# Nanobody variants against a minor tail protein

Target, minor tail protein: MAVGMTAYLANKLLDHVFRNVAYTPPAVVYFRPHIGDPGALGTANGSANTTRYAMSFGVAGASTAGQIALTNFPEHTLNATETITHGSIWDAASGGNCLITGQATVSKGGVSGDIIRLASDIVGITPIAA

Starting nanobody, numbered sequentially along the chain: EVQLVESGGGLVQPGRSLTLSCAASGFTVYDYMMGWYRQAPGKQRELVAAIQEDVIDYADSVKGRFTISRDNAKNSIYLQMNSLRPEDTALYYCARNNMIDDDDDYHYWGQGTQVTVSS

The two are predicted to dock like this:
């Protein structure tokens, strides 16, 4: 299945820009590791350790127009023998709404007690005006 | 007041079907991520299916056998369970995921409806 921006976030952005509907930004967004495609709602294939990790981002477009990049490196402890292949970004530490799903460039695995670090994450909306 | 009332559980033979219903009051089901969860004895509660607007996710163990649906006029969600197996035996809960909340995991849950699959 495809990864990327969820319908929830896409609809919020469209209503915000084109229908003057307020969208309150989350104070913090959170990363959830997955052992497979998270699905369109971000609810599938979560790691056995269900912890979500606060993310920090730099200024959008600082290096590339339409992109924003992670500036911290959360560490995920495995609670089972797993390979982390995907991730999701949420507007809350638990519950809430999934905003983005993504596939890891390099999968990382281990056994219970091993630590997997999120080394980088770039989120973008591609500018198409030429 | 938010209320979720599940119904439709029962005892069935393997390979048969059941439809679970969840009637919601106090909110509009379309406005929230809604889901079905289940908990077998001695096991942790697990997601079965979720729906938000017109997007649906399923647990891998039920894909192809279960279907979640929503009826906005009746403010209800449903779970059609086909090709039932003994491993599907559990207490099934309807849940509403909260929108944005400060790091708390607040779901509203029904009381649950028991599904027992035995030969």
């Amino acid at each position: 299945m495809a990864v990327g921006m969820t319908a929830y976030l896409a609809n919020k952005l469209l209503d915000h820009v084109f229908r003057n509907v307020a969208y309150t930004p989350p104070a913090v967004v959170y990363f959830r590791p997955h052992i497979g495609d998270p699905g369109a709602l971000g609810t599938a294939n979560g790691s056995a350790n269900t912890t979500r990790y606060a993310m920090s981002f730099g200024v959008a477009g600082a290096s590339t127009a339409g992109q924003i990049a992670l500036t911290n490196f959360p560490e995920h402890t495995l609670n089972a023998t797993e390979t982390i292949t995907h991730g999701s970004i949420w507007d809350a530490a638990s519950g809430g709404n999934c905003l983005i799903t993504g596939q890891a460039t390099v999968s990382k695995g281990g056994v219970s007690g091993d630590i997997i670090r999120l080394a980088s994450d770039i989120v973008g909306i591609t500018p198409i005006a030429a | 007041e938010v209320q979720l009332v599940e119904s439709g559980g029962g005892l069935v033979q393997p390979g048969r079907s059941l439809t679970l219903s969840c009637a919601a009051s106090g909110f509009t089901v379309y406005d929230y991520m809604m889901g079905w969860y289940r908990q077998a004895p001695g096991k942790q509660r697990e997601l079965v299916a979720a729906i938000q607007e017109d997007v649906i996710d399923y647990a891998d163990s039920v894909k192809g056998r279960f279907t979640i649906s929503r009826d906005n006029a009746k403010n209800s969600i449903y779970l059609q369970m086909n090709s039932l197996r003994p491993e599907d035996t559990a207490l099934y809960y309807c849940a509403r995921n909260n929108m944005i909340d400060d790091d708390d995991d607040y779901h509203y849950w029904g009381q649950g409806t028991q599904v027992t699959v035995s030969s």

All structures and binding outcomes described here come from computation, and none has been measured.

1. D57S+D104E leaves predicted binding about the same. In the starting binder, Asp57 of CDR2 rests against target Gly39 and Leu41 and hydrogen-bonds to Thr43 and the backbone of Ala40 and Leu41. Serine keeps the Leu41 contact and the Thr43 bond, which may be enough for a small polar residue here. In CDR3, Asp104 only grazes target Ser94, and glutamate finds no lasting partner. Neither change is kept.

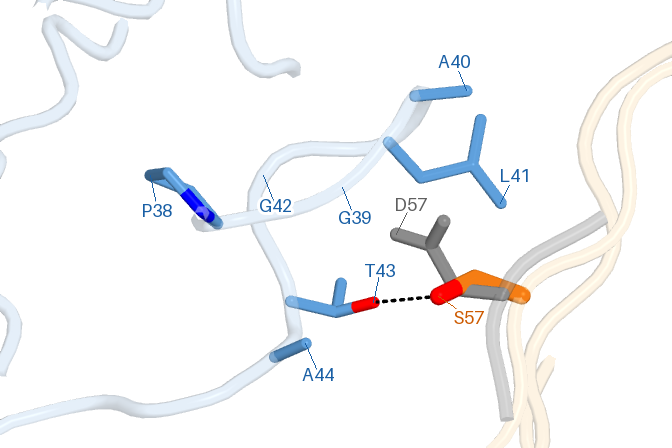
D57S beside target residues Pro38 to Ala44, with the old side chain gray, the new one orange and the target blue. Here and below, any dashes link polar atoms that lie close in one sampled model; the description keeps to bonds found in a majority of the models.

2. N97R+D105R is predicted to weaken binding. Binder Asn97, in CDR3, lies against target Gly95 and hydrogen-bonds to the Gly96 backbone, whereas Asp105 has no stable contact. The variant cannot be placed reliably, so its contacts are unknown. A long arginine may fit poorly so near the target backbone, although the added positive charge of the pair could also matter.

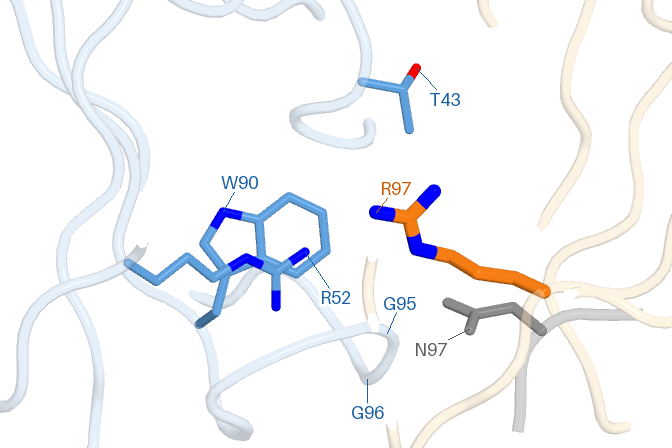
N97R with target Thr43, Arg52, Trp90, Gly95 and Gly96.

3. N97G+M99D also gives a poorer predicted binder than the start. Glycine removes the binder's Asn97 side chain, and aspartate puts a charge where Met99 brushes target Gly96 and Asn97. No dependable bound structure emerges, and either change could be responsible.

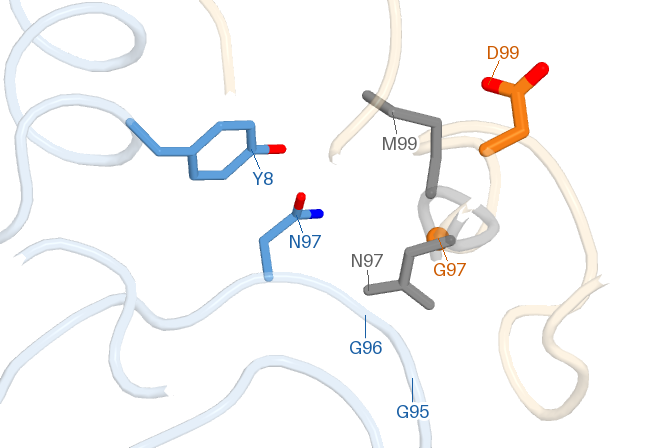
N97G+M99D near target Tyr8, Gly95, Gly96 and Asn97.

4. With D57E alone, predicted affinity is essentially unchanged, and aspartate stays. Glutamate still meets target Gly39 and Leu41 but loses the hydrogen bonds to Ala40, Leu41 and Thr43. Those particular bonds thus seem dispensable when the replacement is a similar polar group.

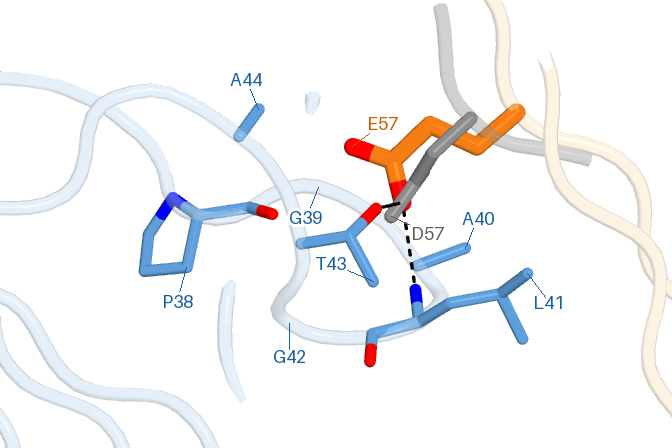
D57E beside the target loop from Pro38 to Ala44.

5. D57M is predicted to destabilize the complex. The variant has no well-defined binding mode to inspect. Methionine resembles glutamate in length but lacks its carboxylate, which suggests that this target loop, with its backbone amides and Thr43 hydroxyl, prefers a polar partner.

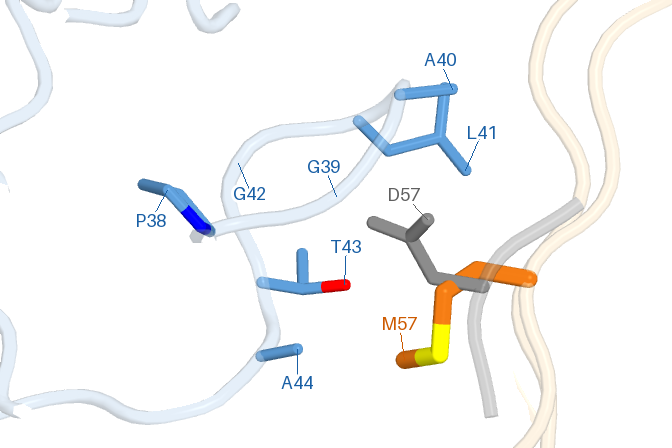
D57M with target Gly39, Ala40, Leu41 and Thr43.

6. D103L has no appreciable effect on predicted binding and is set aside. Neither aspartate nor leucine at this CDR3 position stays in touch with the target. A hydrophobic side chain generally offers little unless it has a surface to cover.

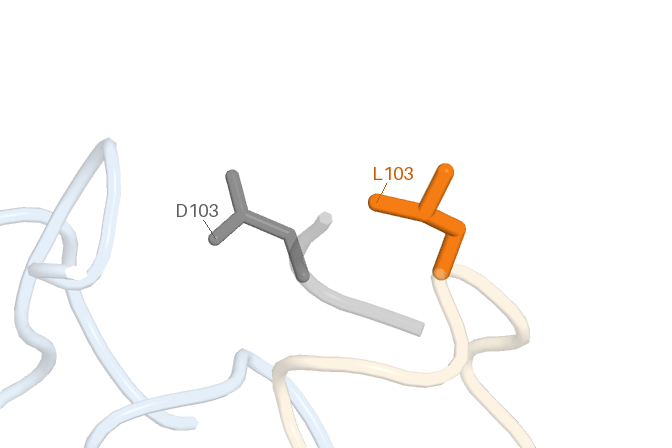
D103L, with the old binder laid onto the new pose and no target residue near enough to draw.

7. Predicted affinity decreases with D57T. The variant's placement is uncertain, so no new contacts can be compared with those of Asp57. Since serine is tolerated in step 1, the hydroxyl is an unlikely cause. Threonine's extra methyl group, branching close to the backbone, may crowd the target loop around Leu41.

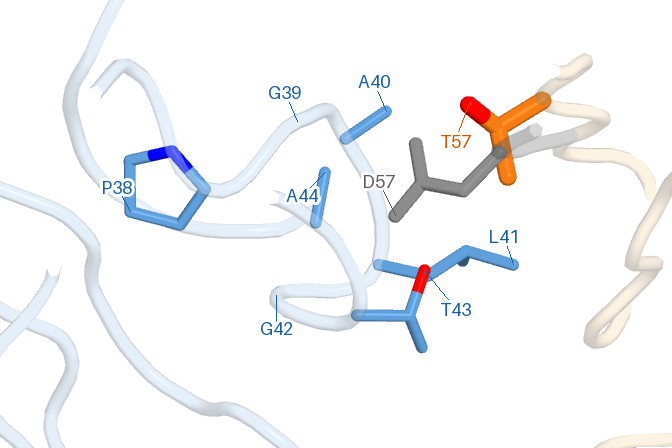
D57T beside target residues Pro38 to Ala44.

8. V55L+D57T is predicted to diminish binding, and the start remains the best design so far. Binder Val55 normally sits against target Ala40 and Leu41, but this variant yields no trustworthy arrangement. D57T is unfavorable by itself, so the result says little about leucine at 55.

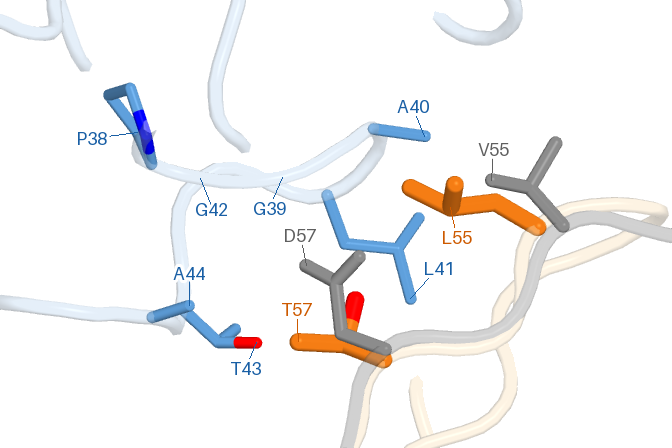
V55L+D57T, laid onto the earlier design's pose, with target Pro38 to Ala44.

9. I56L+I100Y is predicted to strengthen binding. Ile100 in CDR3 has no steady partner, while tyrosine reaches target Tyr23, Thr24, Pro26 and Asp91 and hydrogen-bonds to the Thr24 backbone. An aromatic ring suits the nonpolar face of a proline, and tyrosine can bond to exposed backbone as well. Binder residue 56 only skims target Leu41 before and after, so Tyr100 is the likelier contributor, though it is not tested alone. Both changes are carried forward.

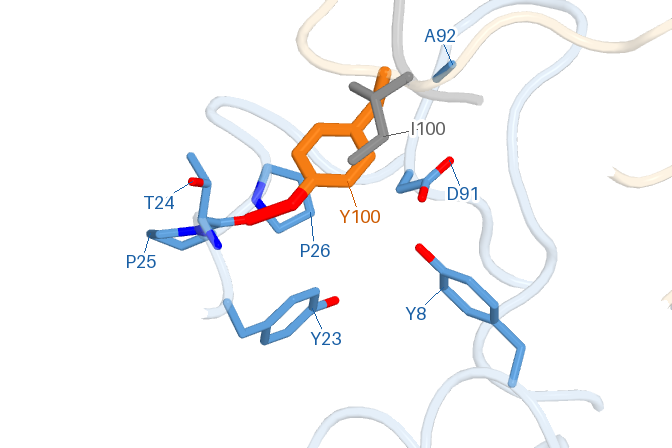
I100Y with target Tyr23, Thr24, Pro25, Pro26 and Asp91.

10. M99G+H107F is predicted to boost binding greatly. Binder His107 barely reaches target Gly95, whereas phenylalanine lies against both Ser94 and Gly95, where the absence of a glycine side chain may let a flat ring approach closely. Binder Met99 makes only glancing contact with target Tyr8 and Asn97, and glycine retains just the latter, perhaps freeing CDR3 to settle differently. Elsewhere, binder Tyr106 gains contact with Ala93, and Tyr100 leaves Tyr23. The two changes cannot be credited separately, and both enter the best design so far.

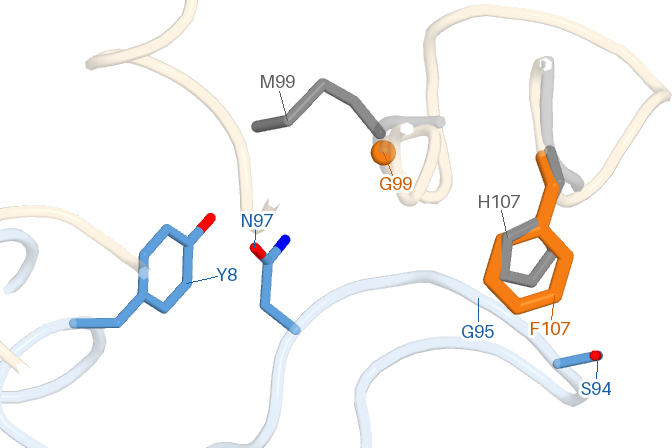
M99G+H107F with target Tyr8, Ser94, Gly95 and Asn97.

11. D57E+Y100L is a poorer predicted binder than the step 10 design. In that design, Asp57 hydrogen-bonds to the target backbone from Ala40 through Thr43 and to the Thr43 side chain. Glutamate preserves these bonds and loses only the packing against Thr43. Leucine, however, gives up Tyr100's bond to the Thr24 backbone and its contacts with Thr24, Pro25, Pro26 and Asp91. Given the neutral result of step 4, vacating this patch is the more probable cause.

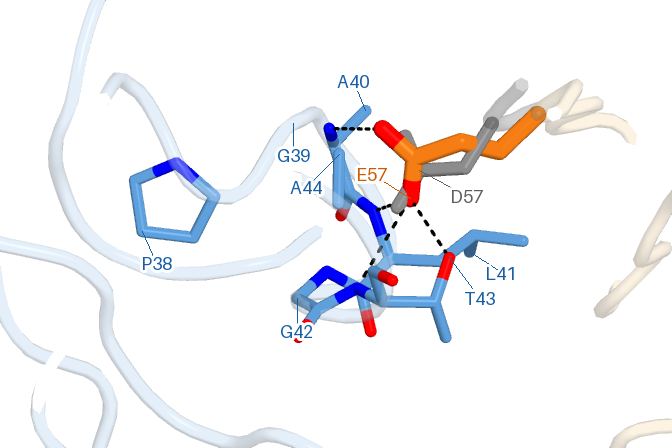
D57E with target Gly39, Ala40, Leu41, Gly42 and Thr43.

12. With V55M+N97L, predicted affinity decreases sharply. Methionine covers target Ala40 and Leu41 as valine does. Leucine loses binder Asn97's hydrogen bond to the Gly96 backbone and hardly reaches Gly95 or Gly96, while binder Tyr106 shifts from Ala93 to Ala92. The contacts point toward position 97, where a nonpolar side chain cannot bond to backbone, but a cost from the larger Met55 is not excluded.

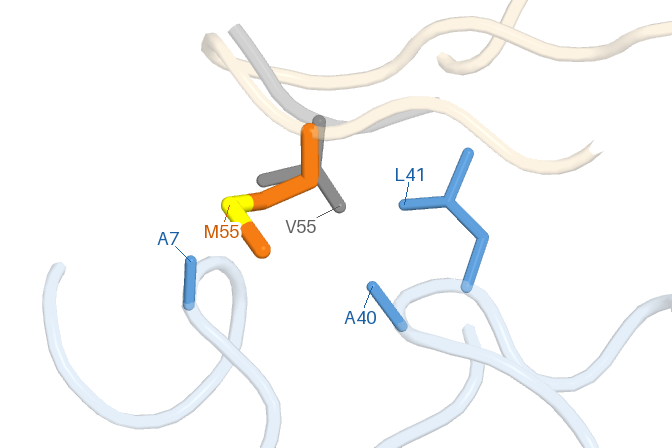
V55M near target Ala7, Ala40 and Leu41.

13. L56F+N97D is predicted to weaken binding. Locally little differs: aspartate keeps the contacts with target Gly95 and Gly96, including the hydrogen bond, and Phe56 only brushes Ala40 and Leu41. The losses lie elsewhere, as binder Met33 parts from Trp90, Asn98 loses its backbone bond to Gly96, and Tyr100 no longer rests on Thr24. A new charge at 97 or extra bulk at 56 may shift the binder's loops.

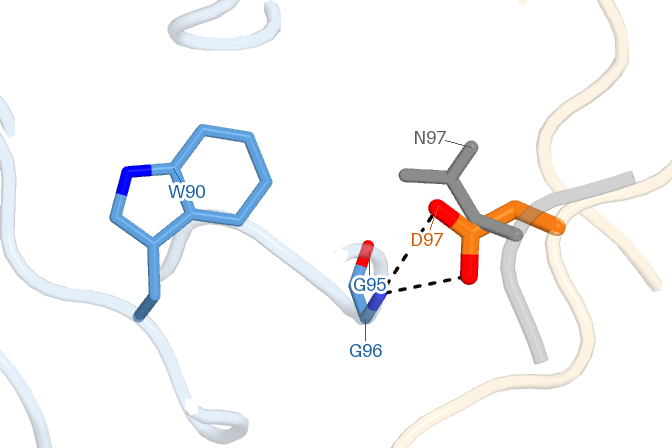
N97D with target Trp90, Gly95 and Gly96.

14. I51D+G99Y is predicted to destabilize the complex severely, so the step 10 design stands. Both positions stay marginal to the interface, 51 near target Leu41 and 99 near target Asn97, yet binder Met33 loses Trp90 and Glu53 loses its hydrogen bond to Asn11. The damage is plausibly indirect. Ile51 usually points into a nanobody's core, where a charge is costly, and tyrosine may disallow a loop shape that glycine permits.

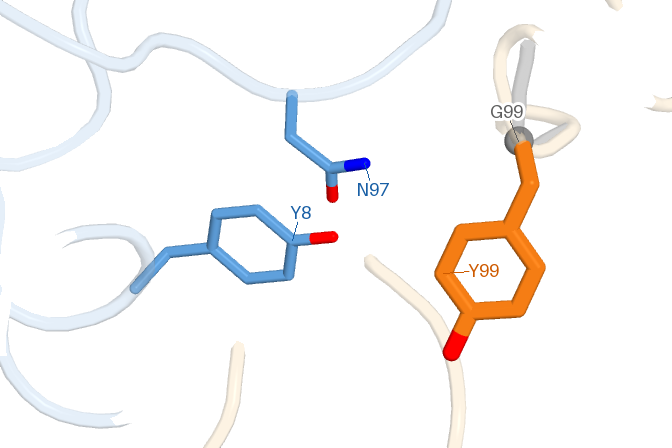
G99Y near target Tyr8 and Asn97.

15. E53Y produces a better predicted binder. Glu53 in CDR2 offers a hydrogen bond to target Asn11, whereas tyrosine lies across Ala7, Tyr8 and Asn11 on a target helix. Covering this partly nonpolar surface appears to be worth more than the polar bond, even though binder Tyr100 loses its packing against Thr24. The gain belongs to this single change, which is carried forward.

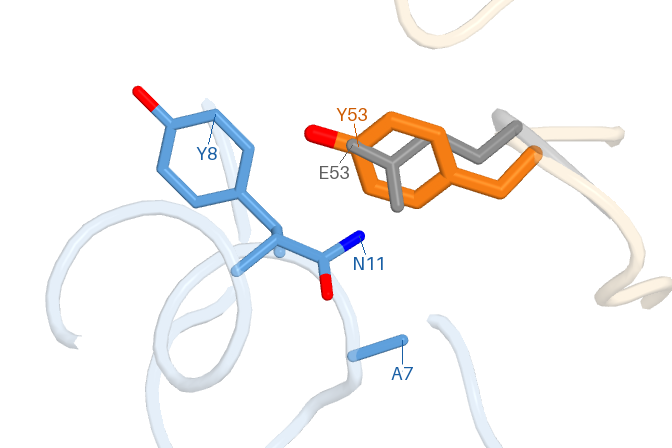
E53Y with target Ala7, Tyr8 and Asn11.

16. D57E+Y100V leaves predicted affinity about level with the best design so far and is not kept. Glutamate trades Asp57's hydrogen bonds and packing for a contact with target Ala44, and binder Gln52 loses Leu41. Valine lacks Tyr100's backbone bond but, unlike leucine in step 11, still touches Thr24, Pro26 and Asp91. Binder Asp101 gains a hydrogen bond to Thr24, and binder Asn97 gains packing against Gly96. These may compensate, though the contacts do not fully explain why so much loss costs so little.

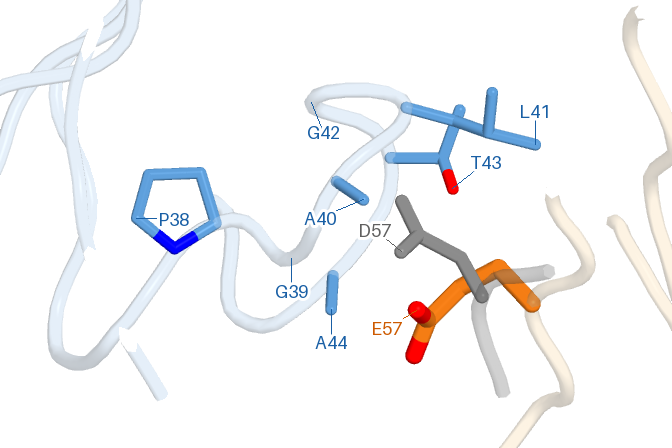
D57E alongside target residues Pro38 to Ala44.

The best design overall is that of step 15. It carries E53Y+I56L+M99G+I100Y+H107F and is a far better predicted binder than the start, with a confidently modelled interface.

Final nanobody: EVQLVESGGGLVQPGRSLTLSCAASGFTVYDYMMGWYRQAPGKQRELVAAIQYDVLDYADSVKGRFTISRDNAKNSIYLQMNSLRPEDTALYYCARNNGYDDDDDYFYWGQGTQVTVSS

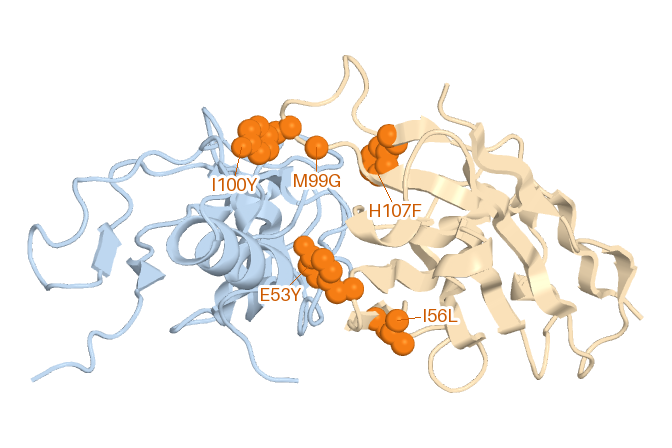
The whole final complex, with the target pale blue, the binder pale orange and the side chains that differ from the start as orange spheres.

The predictions favor a binder that holds two glycine-containing target loops through polar groups and close packing. At the loop from Gly39 to Thr43, binder Met33, Leu47, Ala50 and Val55 supply nonpolar surface around Leu41 and Thr43, while Asp57 bonds to the backbone. Serine and glutamate are tolerated at 57, but methionine and threonine are disfavored. At the loop around Gly95 and Gly96, binder Asn97 and the Asn98 backbone provide hydrogen bonds, and Gln52 bonds to the target's own Asn97. Asparagine is the safest choice at binder position 97, since every variant replacing it fares worse, although always alongside a second change.

Around this center, the predictions favor aromatic side chains: Tyr53 on the helix, Tyr100 by Pro25 and Pro26, and Phe107 on Gly95, accompanied by glycine at 99. Only Tyr53 is tested in isolation, and valine at 100 is tolerated in one combination. They argue against leaving the proline patch uncovered and, more tentatively, against a charge at 51 or a bulky or acidic residue at 99. Hydrophobic surface that never meets the target, as at 103, brings no predicted benefit.